# Nanobody design review: an AsnC-type HTH protein

The nanobody covers a surface of loops, short stretches of strand and a helix end on its target, an HTH AsnC-type domain-containing protein from the TACK group.

Target sequence: MYRDKTDEKILEFLQKDSRESFVEIGKKLKLSESAIRRRVKNMVDNGTIEKFTVQVGEANSTSAIVLVSVDSSIDTSKVSTKLTKLNAVKTVYEITGQYDICVIVRAPNITEINKCIDDLRKIPGVIDTNTVIILKTIT

Starting nanobody: EVQLVESGGGLVQAGGSLRLSCAASGSISSILAMGWYRQAPGKQRVVVASISRFGNIIYSNSVKGRFTISRDNAKNTVYLQMNSLKPEDTAVYYCWLRGPGKLDYWGQGTQVTVSS

The two are predicted to dock like this:
């Protein structure tokens, strides 16, 4: 998607601090608050900005990456769709390489991670899994 | 390094039954899935049934309810019970084994012919 330079700069400011006021962004770009607000609204409406959200600290939780191989005779997307319905599954990526799907799982503890993996392995088309426990996340 | 030996093919009348078996031998470090594909003359080889190391099973729509796949892990052997056979099931049936790294192994194939 083609974006103008002003919208790109607005996105850069918001990606650094999404609570920065439109007045302050406008001062930096020599635009009015209303011009900034209109551009942001348009970017939300057209999907350039997908959502505003918060990142919450998650003490006492365990995360894992689960790599999944799918039987070549079945549509990978059918497996991916079923994976999204598992409680502990946060994100599903269809990938290239030796595996077909990368799943991000988060749960209160290792026991619950293992229960998720057991359920995942029951999905028709899943022929292999490789679980990598995330020890630390650095942002 | 892996060898697949099929048996149980042959000629049968429509409505009849056959049981295929396939034994894997050789340097078998890991078996992720086993199953059967078939190839009719002039057509591409297509899946019939497979069973994963976790025991989950896939059937093609054309055989569902008529064919049953099973395995004996101690013998590294997979079986295909084919019931209510139709002339359109006529094909060469190939045993298939998926190893690590997306490596596929194939048997030499066994002819199944279903006559009316």
């Amino acid at each position: 998607m083609y974006r103008d330079k002003t919208d790109e700069k607005i996105l850069e400011f918001l990606q650094k601090d999404s609570r920065e006021s439109f007045v302050e962004i406008g001062k930096k770009l020599k635009l009015s608050e209303s011009a900034i607000r209109r551009r942001v609204k348009n970017m939300v409406d057209n999907g350039t900005i997908e959502k505003f959200t918060v990142q919450v600290g998650e003490a006492n939780s365990t995360s894992a990456i689960v790599l999944v191989s799918v039987d070549s005779s079945i549509d990978t997307s059918k497996v991916s769709t079923k994976l999204t319905k598992l409680n502990a599954v946060k994100t599903v990526y269809e990938i290239t390489g030796q595996y077909d799907i990368c799943v991000i799982v988060r749960a209160p503890n290792i026991t619950e991670i293992n229960k998720c993996i057991d359920d995942l392995r029951k999905i028709p088309g899943v022929i292999d899994t490789n679980t990598v426990i995330i020890l630390k996340t650095i942002t | 390094e892996v060898q697949l030996v099929e048996s149980g093919g042959g000629l049968v009348q429509a409505g009849g039954s056959l049981r295929l078996s396939c034994a894997a031998s050789g340097s078998i470090s890991s078996i992720l899935a086993m199953g059967w594909y078939r190839q009719a003359p002039g057509k591409q080889r297509v899946v019939v049934a497979s069973i994963s190391r976790f025991g989950n099973i896939i059937y093609s729509n054309s055989v569902k309810g008529r064919f049953t796949i099973s395995r004996d892990n101690a013998k590294n052997t997979v079986y295909l019970q084919m019931n209510s056979l139709k002339p359109e099931d006529t094909a060469v049936y190939y045993c298939w084994l998926r190893g690590p790294g997306k490596l596929d192994y194939w048997g030499q194939g066994t002819q199944v012919t279903v006559s009316s």

Numbering runs sequentially along each chain, with no antibody scheme. CDR1 and CDR2 meet target I127 and D128, and CDR2 also reaches target R121 and D71. CDR3 lies against target G97, Q98 and D100. All structures and binding outcomes here are computed, and none is measured. Every change is to the nanobody.

## 1. L32I and N56R

L32 in CDR1 rests against target D128. N56 in CDR2 touches target P124 and hydrogen-bonds to the target backbone at R121, I123 and V126. The L32I/N56R variant is expected to bind far more weakly than the starting design, which remains the working design. No reliable bound structure emerges. Arginine is probably too long to replace the asparagine's backbone bonds, though either change could be responsible.

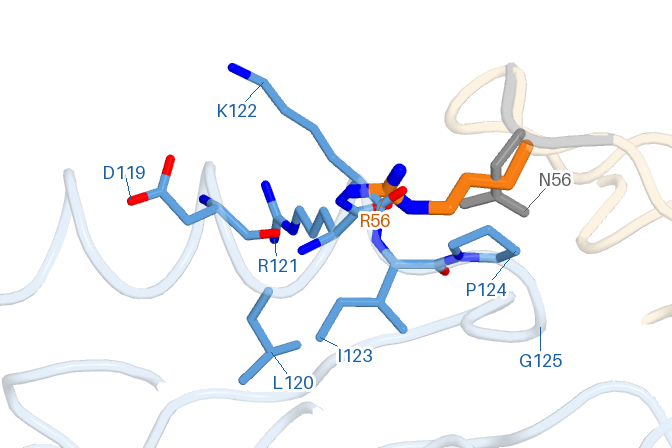
N56R overlaid on the earlier pose near target R121 to G125, with the old side chain gray, the new one orange and target residues blue. In every panel, a dashed line is a polar contact in that particular model; the text goes by what most predictions agree on, which may be fewer bonds.

## 2. S52N

S52 in CDR2 sits against target I127. Consider S52N, which is predicted to worsen binding greatly. The variant has no dependable placement and is dropped. There may be too little room beside target I127 for an amide.

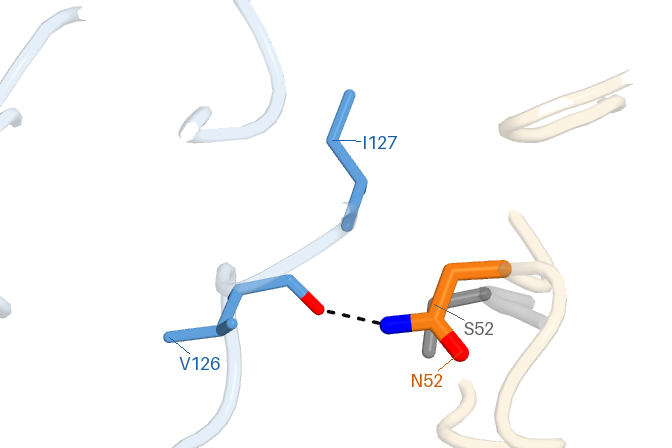
S52N beside target V126 and I127.

## 3. N56L

N56L replaces the CDR2 asparagine that bonds to the backbone of target R121, I123 and V126. For this change, predicted binding is much lower. The new contacts are uncertain, and N56 stays. Leucine is similar in size but its side chain cannot hydrogen-bond, which suggests that the site needs the polar amide.

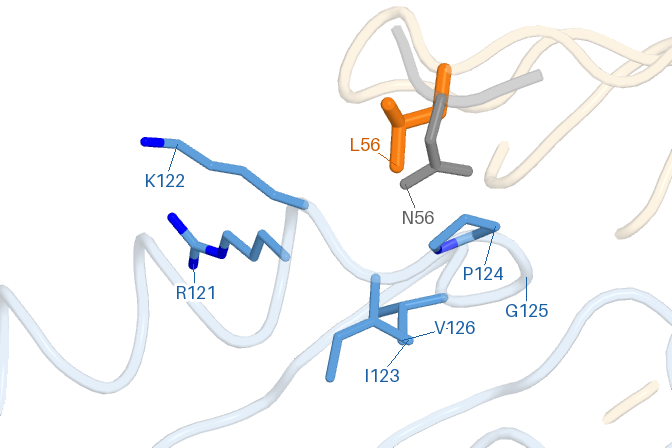
N56L beside the target segment from R121 to V126.

## 4. S52W

S52W puts a large aromatic ring where serine meets target I127. Against the working design, the computed result is far worse. No clear binding mode appears, and S52 stays. Asparagine and tryptophan differ in chemistry but both exceed serine in size, so crowding is the likely shared cause.

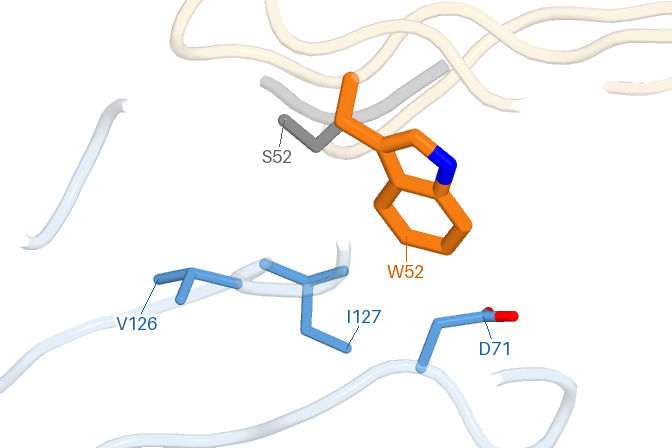
S52W near target D71, V126 and I127.

## 5. F54E and R98L

F54 in CDR2 lies across target R121 and V126 to T129, while R98 in CDR3 only grazes target S72 and I127. The predicted call on F54E with R98L is much worse. The complex is poorly defined, and neither change is kept. Glutamate removes a broad ring and may repel target D128, but its effect cannot be separated from that of R98L.

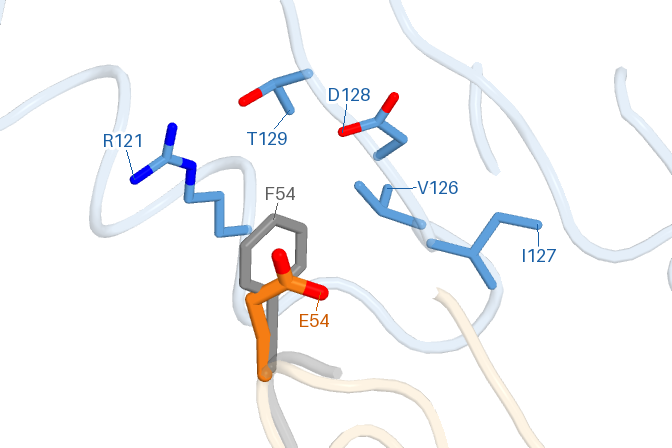
F54E overlaid on the earlier pose, near target R121, I127 and D128.

## 6. S50E and R53T

In CDR2, S50 hydrogen-bonds to target D71, and R53 forms a salt bridge with target D128. On this target, S50E with R53T is modelled as a severe impairment. The pair gives no trustworthy structure and is discarded. It adds a negative charge near one target aspartate and removes a positive charge near another, so repulsion is plausible.

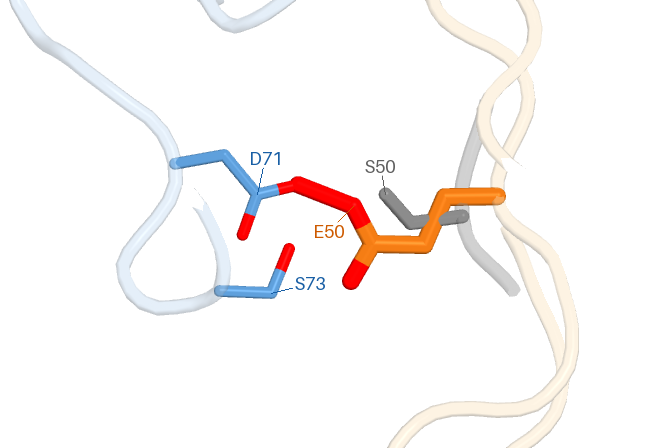
S50E near target D71 and S73.

## 7. S50T and G101Y

S50 bonds to target D71, and G101 in CDR3 scarcely reaches target Q98. The S50T/G101Y variant is expected to bind more strongly than the working design. T50 keeps the hydrogen bond and adds packing against target D71, while Y101 settles against target Q98. Both seem to add contact without sacrificing any, though their shares are unknown. Both join the working design.

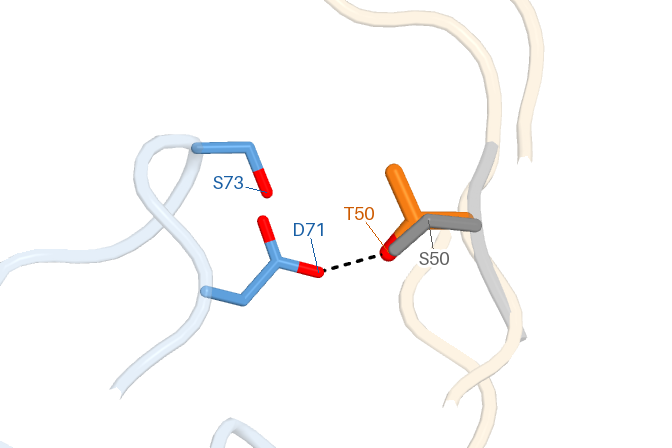
S50T near target D71 and S73.

## 8. L32E and T50K

L32 touches target D128, and T50 bonds to and rests on target D71. Consider L32E with T50K, which is predicted to weaken binding sharply. With no credible pose, the pair is set aside. Glutamate may repel target D128, and lysine, despite its complementary charge, may be too long for a site that suits serine and threonine.

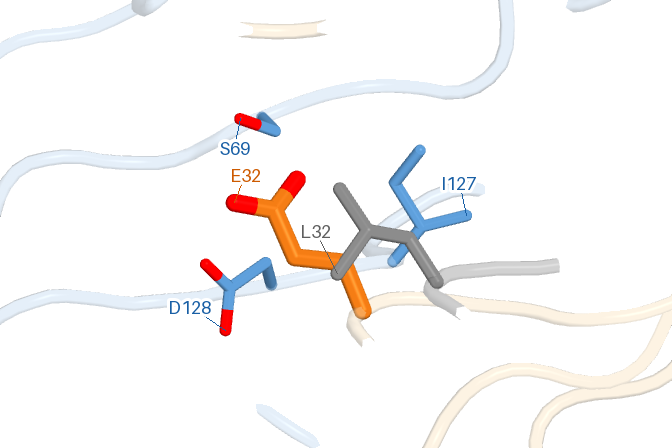
L32E near target S69, I127 and D128.

## 9. F54K and Y101M

F54 covers target R121 and V126 to D128, and Y101 leans on target Q98. For F54K with Y101M, computed binding is far lower. The nanobody cannot be placed reliably, and both changes are dropped. Losing either ring could cost packing, and lysine may also be repelled by target R121.

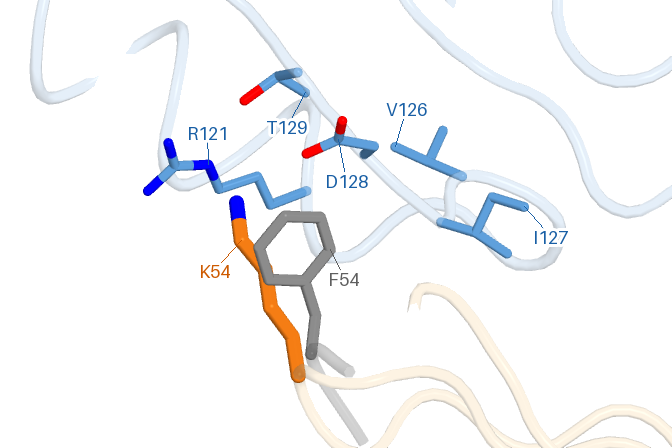
F54K overlaid on the earlier pose, near target R121 and V126 to T129.

## 10. R53Y and F54T

R53 touches target I127 and pairs with target D128, next to the patch under F54. Relative to the working design, R53Y with F54T is predicted to be much worse. Its contacts are unresolved, and neither change is kept. Threonine probably covers too little of that patch, although the change at position 53 may contribute.

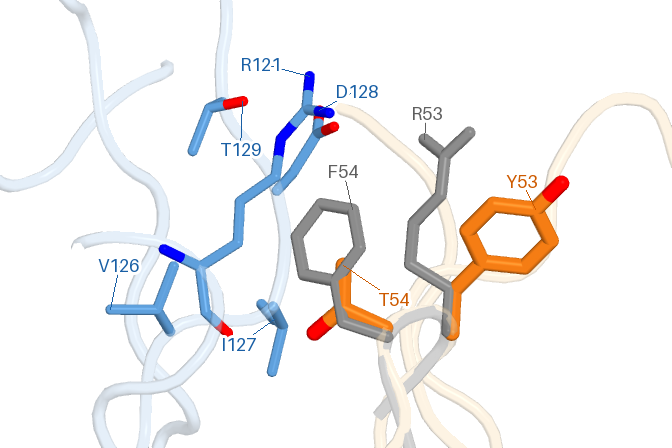
F54T and R53Y overlaid on the earlier pose, near target R121, I127 and D128.

## 11. L32R and S52N

L32 contacts target D128, and S52 contacts target I127. The computed call on L32R with S52N is far worse. No convincing complex results, so the working design stands. S52N fares as badly alone and may be explanation enough, leaving the effect of L32R unknown.

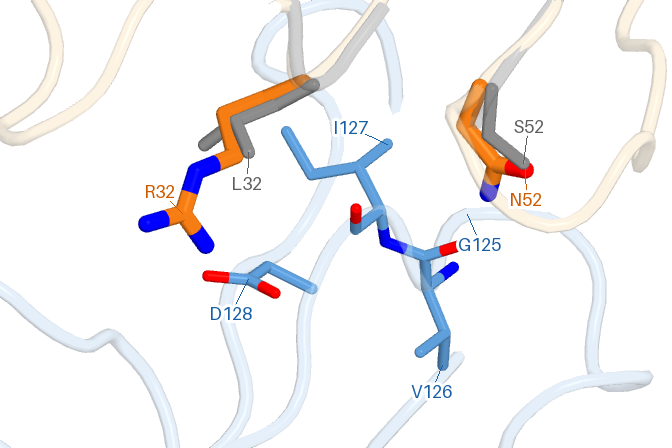
L32R and S52N overlaid on the earlier pose, near target G125 to D128.

## 12. R53Q and F54Y

R53 holds its salt bridge to target D128 and touches target I127, while F54 spans target R121 and V126 to D128. On this target, R53Q with F54Y is a predicted improvement. Q53 hydrogen-bonds to target D128 and the backbone of target I127. Y54 keeps most of the ring's packing and bonds to the backbone of target T129. The new hydrogen bonds appear to more than offset the lost salt bridge, and both changes are carried forward.

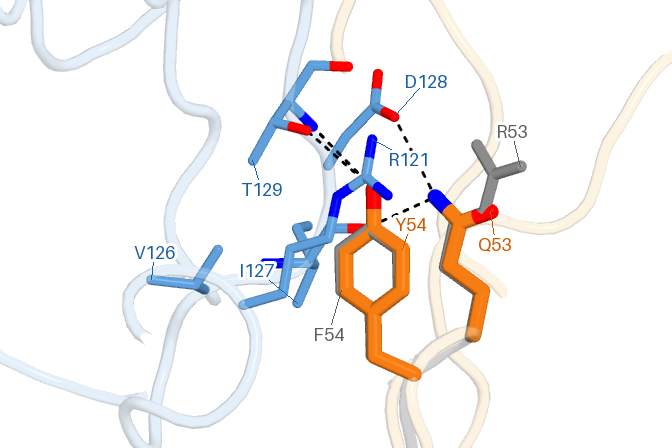
F54Y and R53Q beside target R121 and V126 to T129.

## 13. S52Y and Y54R

S52 abuts target I127, and Y54 lies on target R121, I127 and D128 while bonding to the target backbone at T129. The S52Y/Y54R variant is expected to bind much more weakly than the working design. It has no well-defined pose and is dropped. The pair repeats two suspected liabilities, bulk at position 52 and loss of the ring at 54.

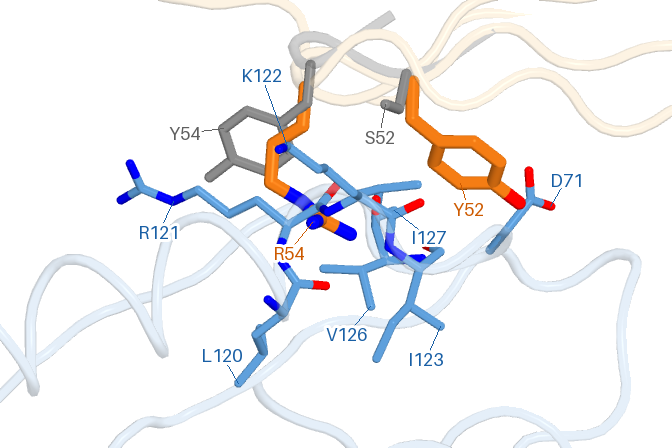
Y54R and S52Y overlaid on the earlier pose, near target D71, R121 and I127.

## 14. I57P

I57 in CDR2 makes no lasting contact with the target. Consider I57P, which is predicted to improve binding. Proline makes no lasting contact either, but L32 gains packing against target I127, and N56 loses its backbone bonds to target I123 and V126. These contacts do not explain the gain. Proline restricts the backbone and may hold CDR2 in a favorable shape. The working design takes P57.

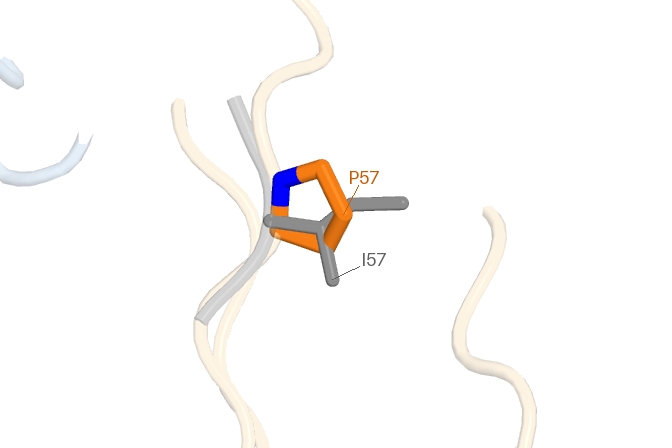
I57P, with no target residue close enough to be drawn.

## 15. R98W

R98W replaces the CDR3 arginine that brushes target S72 and I127. For this change, modelled binding is far lower. The bound arrangement is uncertain, and R98 stays. Such light contacts do not account for so large a loss. The rigid ring may crowd the interface, or arginine may support the shape of CDR3.

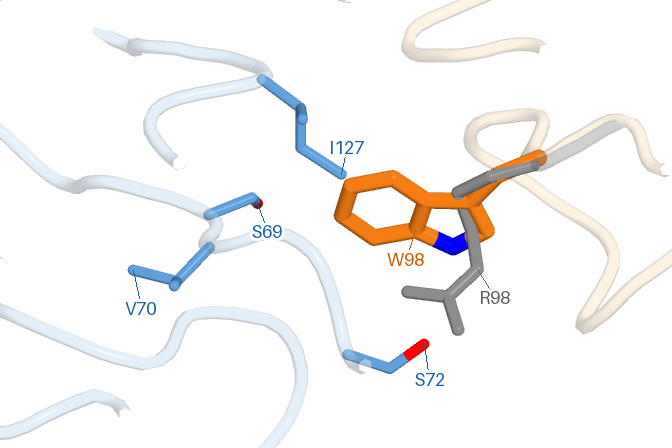
R98W overlaid on the earlier pose, near target S69, V70, S72 and I127.

## 16. Y54F

Y54F removes the hydroxyl from a tyrosine that now hydrogen-bonds to target R121 as well as the backbone of target T129. Against the working design, predicted binding is about equivalent. F54 loses those bonds but lies on target R121 and V126 to D128, so the ring seems to matter more than the hydroxyl. This hints that R53Q drives the gain in trial 12, though it is not tested alone. Y54 stays.

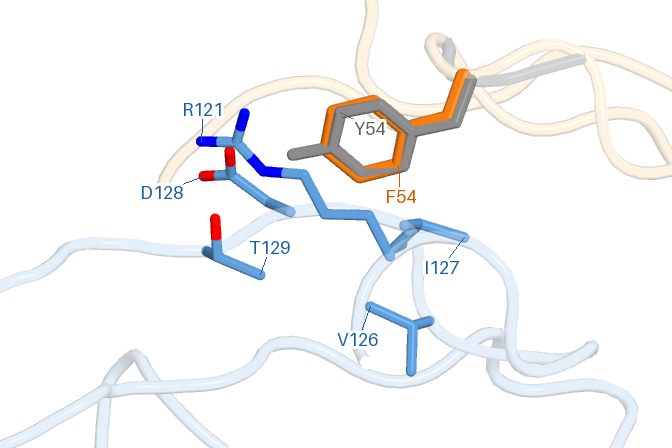
Y54F beside target R121 and V126 to T129.

## 17. K102E

K102 in CDR3 forms a salt bridge with target D100, touches target Q98 and bonds to the backbone of target G97. The predicted call on K102E is worse. E102 loses these contacts and places a negative charge near target D100, which probably explains the decline. K102 stays.

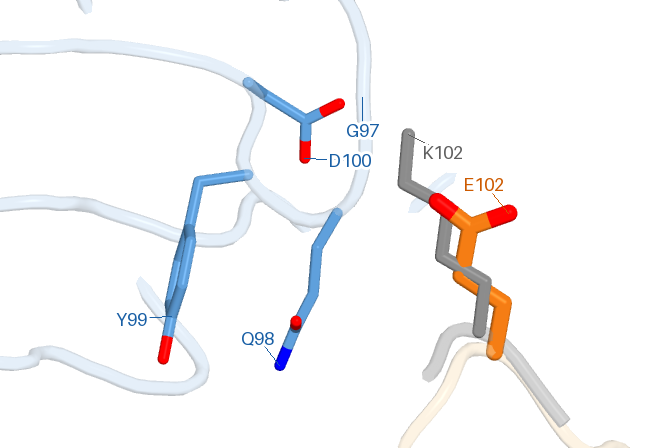
K102E beside target G97 to D100.

## The best design and what the target wants

The best design comes from trial 14 and carries S50T, R53Q, F54Y, I57P and G101Y. It is predicted to bind far better than the start, with a confidently modelled interface.

Final nanobody: EVQLVESGGGLVQAGGSLRLSCAASGSISSILAMGWYRQAPGKQRVVVATISQYGNPIYSNSVKGRFTISRDNAKNTVYLQMNSLKPEDTAVYYCWLRGPYKLDYWGQGTQVTVSS

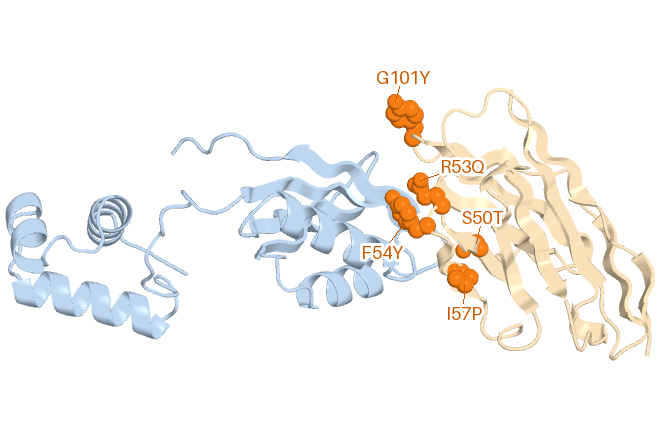
The final complex, with the target pale blue, the nanobody pale orange and side chains that differ from the start as orange spheres.

The predictions favor an interface centered on CDR2. They prefer a small hydroxyl-bearing residue at 50 for target D71, serine at 52 against target I127, and an aromatic ring at 54 across target R121, I127 and D128. Amides suit the exposed target backbone, with asparagine at 56 and, alongside the aromatic 54, glutamine at 53. Proline at 57 appears to help indirectly.

In CDR3, the predictions favor keeping R98 and a positive charge at 102 facing target D100. Tyrosine at 101 is supported only together with T50. Nanobody L32, A33, V47 and I58 supply hydrophobic packing, but none is changed alone, so their requirements remain open.

The predictions argue against enlarging 52, removing the ring at 54, replacing the amide at 56 or putting tryptophan at 98. They also disfavor acidic side chains near the target's aspartates, a pattern isolated at target D100 and only suggested by paired changes near target D71 and D128.